# Substitutions in a minibinder against MobI(A/C)

The target was the conjugative transfer protein MobI(A/C) from an unclassified Salinisphaera.

Target sequence: MTNTPNNTLDNDALHEVIQTIDKSLDDCFEQAKQLAQEFTDFRLLSLNDRPTMDMLWLMLYVNRRPDGTIYIYWRRARNSYVRDGAKRVISDHLPKPRSGPYRPSTLKSHSPPWSHETVLDTEVKAQHIRESAAALNTARRALLAVTPDLSHEDSED

Starting binder sequence: MTLEEKLHQAAIEMFLQAFKDADDPDNPANKDDPDKAYTDEEIEAYDKASGYSYEAQMAAIENWLSLPDSQ

Co-folded model of the target and the binder:
């Protein structure tokens, strides 16, 4: 018995696809955190094997906003100051182009030569994660637009 | 403790403190717009002005050592 001859997608099926996308975005965030931790471990291990003046001050910082957006960016520790009776470290973001990865020249300009291979390899992996998350978010928005029950959509005015 | 040992320990302390400060909402890095895009000219200028150098790194470590470490 067929009650609906239209090609309207099943909301339960759309819900499952959106949930799978959300799981995949969570996996992207976990991969980004693991990548940042691996880079941190590389920095720490290298401190024992390098002169103090040849240290690597870059860090890969990973954050997720309340709306779920994943940010993966490079910071460099620069200096320090005292606040509330305790020493604190000042860091700043390295500049990134609007689209695409950090420039290799930027990363090399802010890191010692012995670290360049690892820094650049890390950014290649980070960019893959950024691209995967962006594609998943684009798909998610498209599905929400045709699945009103899940989005609590505002009326178009 | 030798000067070299003090500098090495200071570098480790700064590394650990930078990691602890990464999520602090008062950290100036957390007030920057992570979505700000930069032109090629702005990136080149930043890299020239702020690039890696032994002098800048030594100054940062010496500053760390000079700061009071009070409770």
């Amino acid at each position: 018995m067929t009650n609906t001859p239209n090609n309207t997608l099943d909301n339960d099926a759309l819900h499952e696809v959106i949930q799978t996308i959300d799981k995949s975005l969570d996996d992207c965030f976990e991969q980004a955190k693991q990548l940042a931790q691996e880079f941190t471990d590389f920095r720490l291990l290298s401190l024992n094997d390098r002169p103090t003046m040849d240290m690597l001050w870059l860090m890969l910082y990973v954050n997720r906003r309340p709306d779920g957006t994943i940010y993966i960016y490079w910071r460099r520790a620069r200096n320090s100051y005292v606040r509330d009776g305790a020493k604190r470290v000042i860091s700043d973001h390295l500049p990134k182009p609007r689209s695409g990865p950090y420039r290799p020249s930027t990363l090399k300009s802010h890191s010692p030569p012995w670290s360049h291979e690892t820094v650049l390899d890390t950014e290649v992996k980070a960019q893959h994660i950024r691209e995967s998350a962006a594609a998943l978010n684009t798909a998610r928005r498209a599905l929400l637009a045709v699945t009103p029950d899940l989005s609590h959509e505002d009326s178009e005015d | 403790m030798t000067l070299e040992e003090k500098l090495h320990q200071a570098a480790i302390e700064m590394f650990l403190q930078a990691f602890k400060d990464a999520d602090d909402p008062d950290n100036p890095a957390n007030k920057d717009d992570p979505d700000k895009a930069y032109t090629d000219e702005e990136i080149e200028a930043y890299d020239k002005a702020s690039g890696y150098s032994y002098e800048a790194q030594m100054a940062a470590i010496e500053n760390w050592l000079s700061l009071p470490d009070s409770q």

All structures and changes in binding were predicted computationally, not measured in the laboratory.

## Trial 1: methionine 14 to phenylalanine, serine 50 to glycine

Relative to the starting design, these substitutions made the predicted interaction neither stronger nor weaker. Binder Phe14 traded packing on target Trp57 for Ala77, Asn79 and Val89. Gly50 kept its hydrogen bond to target Arg76, which required only backbone atoms.

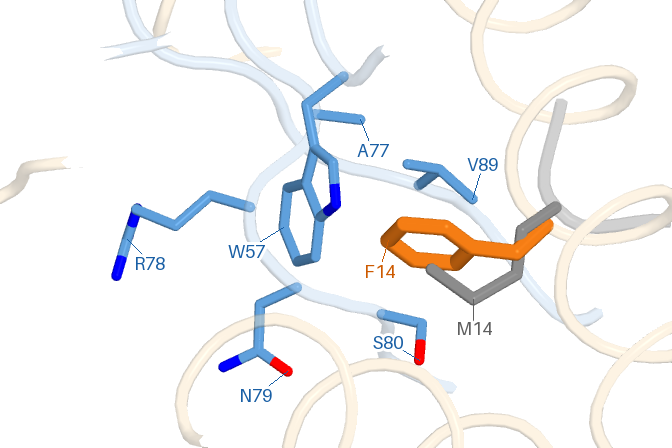
Methionine 14 to phenylalanine near target Trp57, Asn79 and Val89, with the old side chain gray, the new one orange and target residues blue. Each close-up shows one of several predicted models, with close polar atoms joined by dashes; a bond that most other predictions lack is treated as absent in the text.

## Trial 2: histidine 8 to glutamine, alanine 22 to glutamate

With these substitutions, binding was likely to be comparable. In the binder's first helix, polar Gln8 preserved a hydrogen bond to target Thr52, while Glu22 reproduced alanine's contacts with target Tyr61 and Arg75.

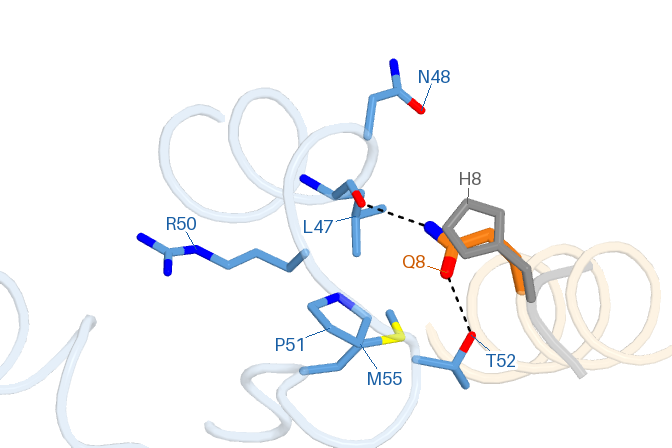
Histidine 8 to glutamine near target Leu47 and Thr52.

## Trial 3: isoleucine 12 to serine, alanine 37 to arginine, aspartate 40 to glutamate

This variant was predicted to perform on par with the working design. Binder Glu40 gained a salt bridge to target Arg103, and Arg37 hydrogen-bonded to the backbone of target Pro97 and Arg98. Possibly offsetting this, Arg37 approached the like-charged target Lys96, and Ser12 lost isoleucine's packing on target Leu47.

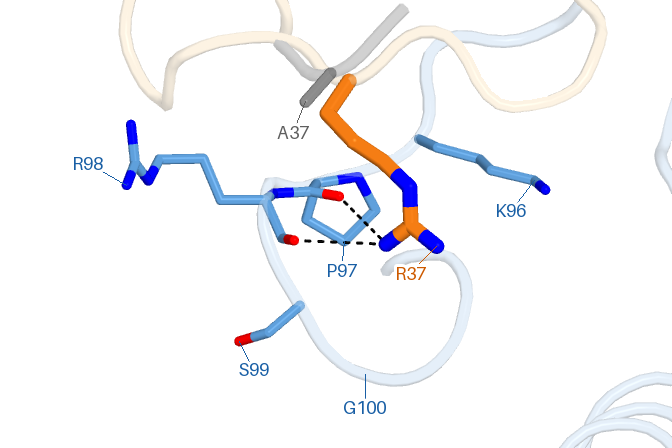
Alanine 37 to arginine near target Lys96, Pro97 and Arg98.

## Trial 4: alanine 29 to glycine, serine 50 to tyrosine

The modelled binder ended up binding better, and both substitutions entered the working design. In the second helix, Tyr50 kept the backbone bond to target Arg76, added one to His110 and packed against Arg78. Loop residue Gly29 gave up alanine's contacts with target Arg75 and His93. An aromatic ring suits arginine's flat, charged end and may have helped, although neither substitution was tested alone.

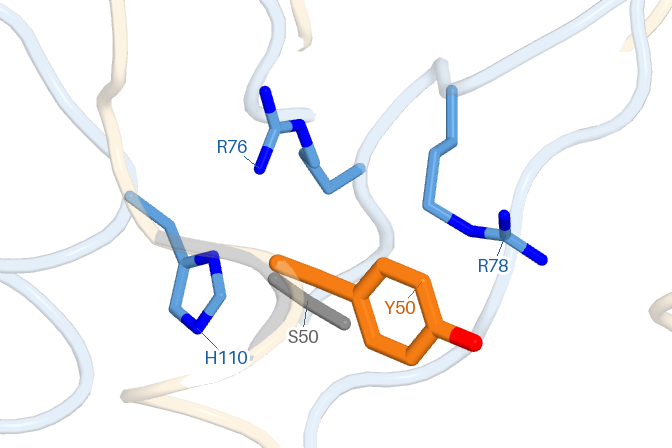
Serine 50 to tyrosine near target Arg76, Arg78 and His110.

## Trial 5: proline 34 to glutamate, aspartate 35 to glutamate, tyrosine 52 to phenylalanine

These loop substitutions left the predicted interaction about as strong as in the working design. Binder Glu34 gained a salt bridge to target Arg65, and Glu35 still touched target Tyr71. Lacking a hydroxyl, Phe52 lost hydrogen bonds to target Met53 and Asp54 but remained against His110 through Pro112.

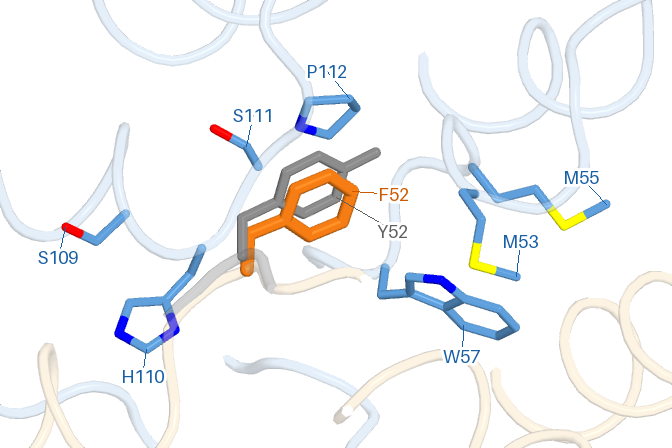
Tyrosine 52 to phenylalanine near target Met53, His110 and Pro112.

## Trial 6: alanine 22 to lysine, tyrosine 54 to serine, leucine 67 to phenylalanine

Binding was expected to be comparable after these substitutions. Binder Phe67 covered the same target residues as leucine: Ser80, Tyr81, Val82 and Lys87. Lys22 touched target Tyr61 instead of Met59, and the small Ser54 largely withdrew from target Met53.

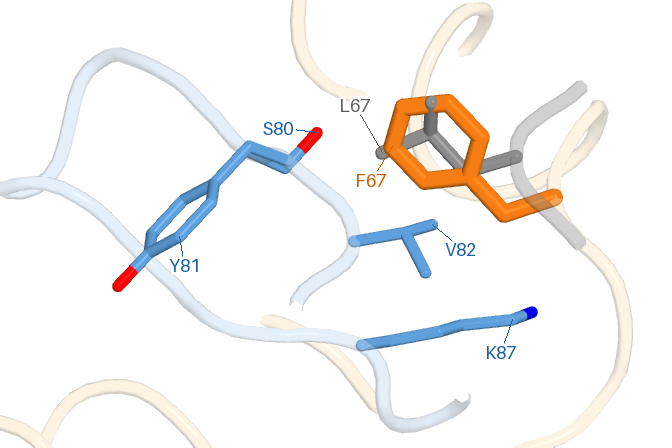
Leucine 67 to phenylalanine near target Ser80, Tyr81, Val82 and Lys87.

## Trial 7: phenylalanine 15 to asparagine, phenylalanine 19 to glutamine, tryptophan 64 to tyrosine

This variant was predicted to outperform the working design and replaced it. Binder Phe15 had packed broadly around target Arg43 and Leu47; Asn15 hydrogen-bonded to Arg43 and the Leu56 backbone while still touching Leu47 and Trp57. Gln19 stayed on target Thr40 and also bonded to Arg43. Tyr64 retained tryptophan's contacts with target Ser80, Lys87 and Val89. The amides plausibly satisfied polar groups that phenylalanine could only cover, but individual contributions were not separated.

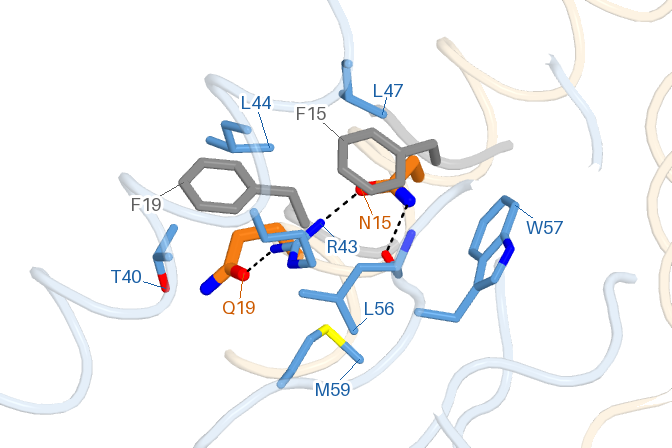
Phenylalanine 15 to asparagine and phenylalanine 19 to glutamine near target Thr40, Arg43 and Leu56.

## Trial 8: aspartate 32 to isoleucine, glycine 51 to alanine

The modelled binder ended up binding about as well as before. Hydrophobic Ile32 packed on target His93, which aspartate had only grazed. Ala51, like glycine, made little contact with the target.

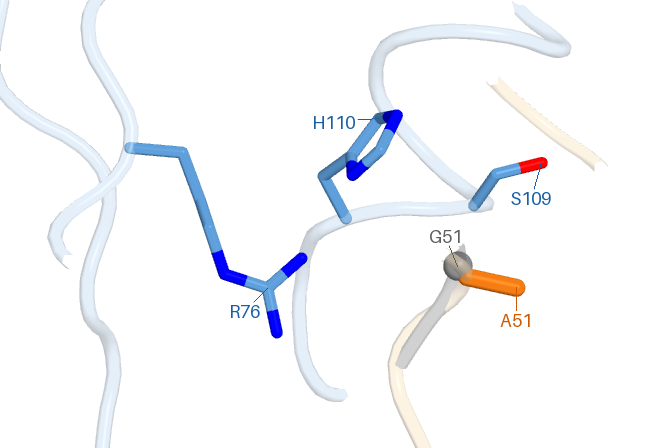
Glycine 51 to alanine near target Arg76, Ser109 and His110.

## Trial 9: glutamine 17 to threonine, glutamine 19 to methionine, aspartate 26 to proline

Relative to the working design, these substitutions weakened the predicted interaction. Binder Thr17 stayed on target Val89, and Pro26 gained packing on target His93. Met19 packed against target Arg43 but lost the hydrogen bond, and binder Asn30 lost its bond to target Arg75. Either loss may have contributed.

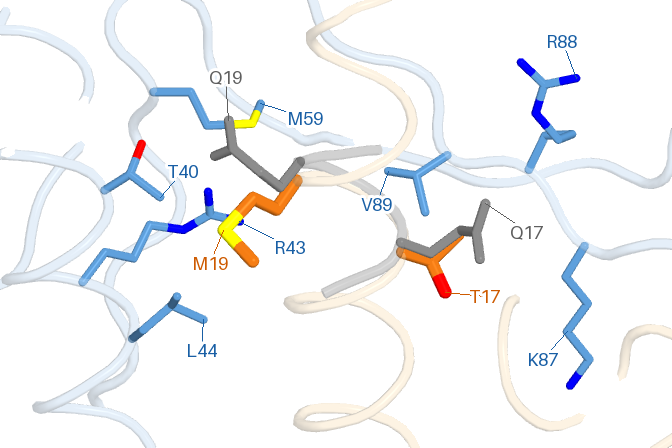
Glutamine 19 to methionine and glutamine 17 to threonine near target Arg43 and Val89.

## Trial 10: tyrosine 46 to phenylalanine, tyrosine 50 to histidine, glycine 51 to serine

Binding was likely to be comparable with these substitutions. Binder Phe46 lost the hydrogen bond to target Asp92 but still packed on Pro95 and His110, and Ser51 remained peripheral. His50 kept the bond to target Arg76 without packing on Arg78, suggesting that this packing was dispensable.

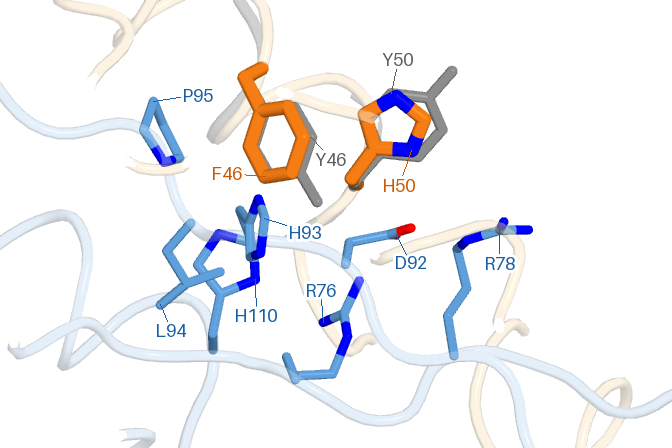
Tyrosine 46 to phenylalanine and tyrosine 50 to histidine near target Arg78, Asp92 and His110.

## Trial 11: aspartate 21 to glutamate, tyrosine 50 to threonine

This variant was predicted to perform worse than the working design. Yet binder Glu21 gained a salt bridge to target Arg88, and Thr50 still contacted target Arg76 and Arg78. Binder Tyr64 lost its packing on target Val89, but the contacts offered no clear explanation.

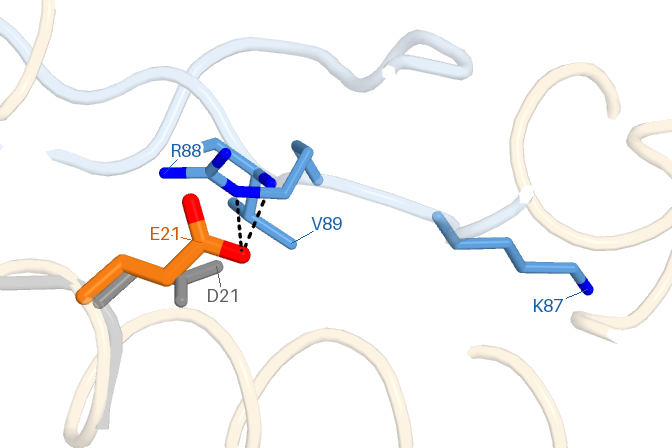
Aspartate 21 to glutamate near target Arg88 and Val89.

## Trial 12: isoleucine 43 to phenylalanine, proline 68 to leucine, aspartate 69 to lysine

The modelled binder ended up binding worse. Phe43 added contact with target Lys96 and Leu68 with target Ala86 and Lys87, while Lys69 found no stable partner. Binder Glu44 lost its salt bridge to target Arg103, and Asp47 lost its hold on target Thr106, perhaps because the bulkier Phe43 shifted their helix.

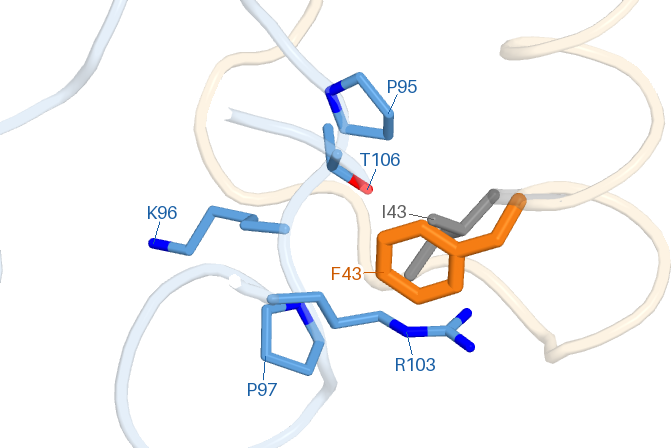
Isoleucine 43 to phenylalanine near target Pro95, Arg103 and Thr106.

## Trial 13: aspartate 35 to glutamate, tyrosine 38 to alanine

These substitutions made the predicted interaction neither stronger nor weaker. Binder Glu35 lost a hydrogen bond to target Tyr71. Ala38 retained both the packing on target Pro95 and the backbone pairing with Lys96, so the ring appeared unnecessary.

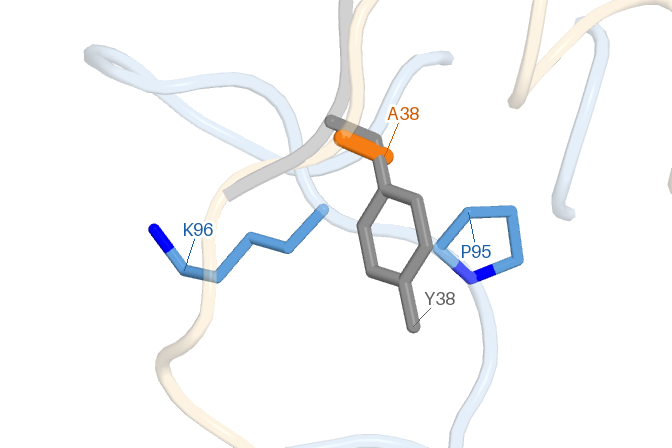
Tyrosine 38 to alanine near target Pro95 and Lys96.

## Trial 14: alanine 11 to lysine, isoleucine 12 to threonine, tyrosine 50 to lysine

With these substitutions, binding was likely to be poorer. Binder Lys11 reached the backbone of target Leu47 and Arg50, but His8 lost its bond to target Thr52; Thr12 remained marginal. Lys50 replaced packing on target Arg78 with a nearby positive charge, a plausible source of repulsion.

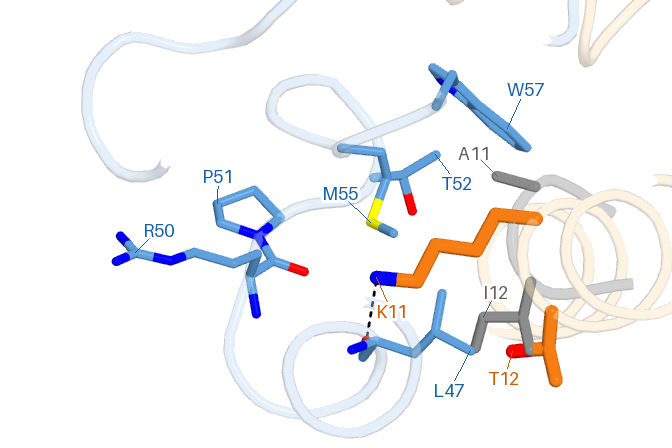
Alanine 11 to lysine and isoleucine 12 to threonine near target Leu47, Arg50 and Thr52.

## Trial 15: aspartate 32 to isoleucine, aspartate 35 to glutamate

This variant was predicted to match the working design. Binder Ile32 packed on target His93 and Pro95, while Glu35 exchanged its hydrogen bond to target Tyr71 for a salt bridge to Arg65. Added contacts in this loop again brought no evident benefit.

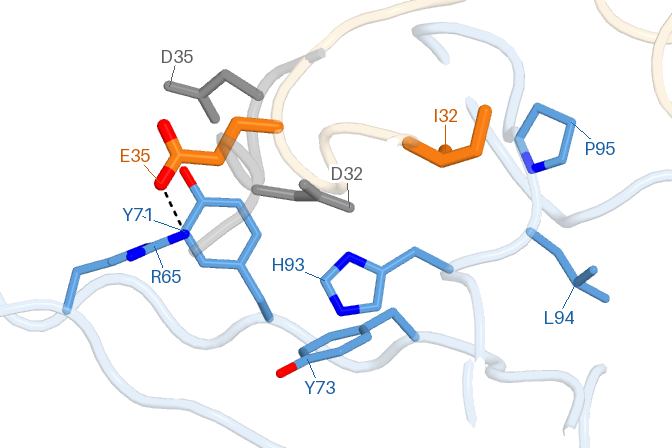
Aspartate 35 to glutamate and aspartate 32 to isoleucine near target Arg65, Tyr71 and His93.

## Trial 16: aspartate 26 to serine, aspartate 40 to phenylalanine, aspartate 47 to glutamate

The modelled binder ended up binding less well. Ser26 bonded to target Arg83 and Phe40 packed on target Arg103, but two negative charges near these arginines were removed. The longer Glu47 kept target Thr106 while exchanging Ser109 and His110 for Ser105. Either the lost charge or this shift may have been responsible.

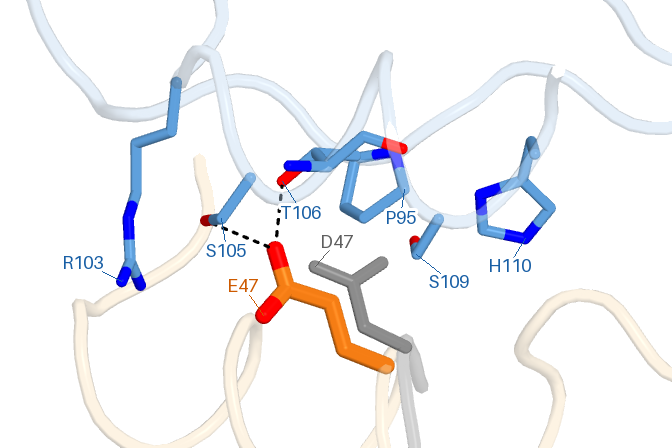
Aspartate 47 to glutamate near target Ser105, Thr106 and His110.

## Final design and target preferences

The best design, from trial 7, carried Asn15, Gln19, Gly29, Tyr50 and Tyr64. It was predicted to bind far better than the starting design, with a confidently modelled interface.

Final binder sequence: MTLEEKLHQAAIEMNLQAQKDADDPDNPGNKDDPDKAYTDEEIEAYDKAYGYSYEAQMAAIENYLSLPDSQ

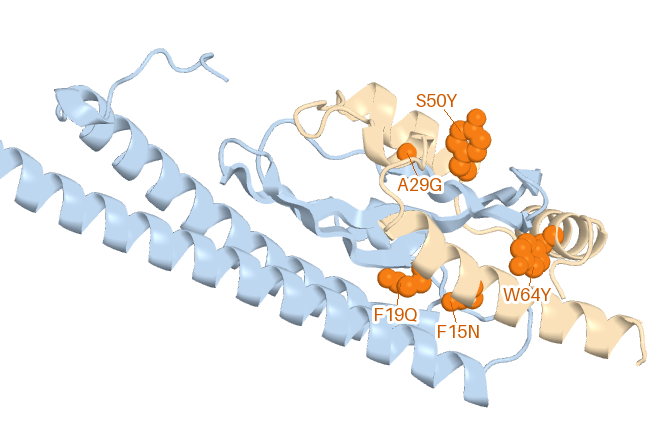
The final complex, with the target pale blue, the binder pale orange and side chains differing from the start as orange spheres.

The predictions favored amides at binder positions 15 and 19, facing target Arg43, and a ring at 50, beside target Arg76 and Arg78. They also favored retaining Ile43 against target Pro95 and Pro97, and the short Asp47 between target Thr106 and His110. Aromatics at binder 46 and 52 covered target His110, while an aromatic at 64 and a hydrophobic residue at 67 covered the strands around target Ser80 and Lys87. Binder loop positions 32, 35 and 38 tolerated change.

The predictions disfavored variants with methionine at binder position 19, threonine or lysine at 50, phenylalanine at 43 or glutamate at 47. Each came with other substitutions, so these preferences remained inferences. Extra packing or salt bridges did not reliably improve predicted binding.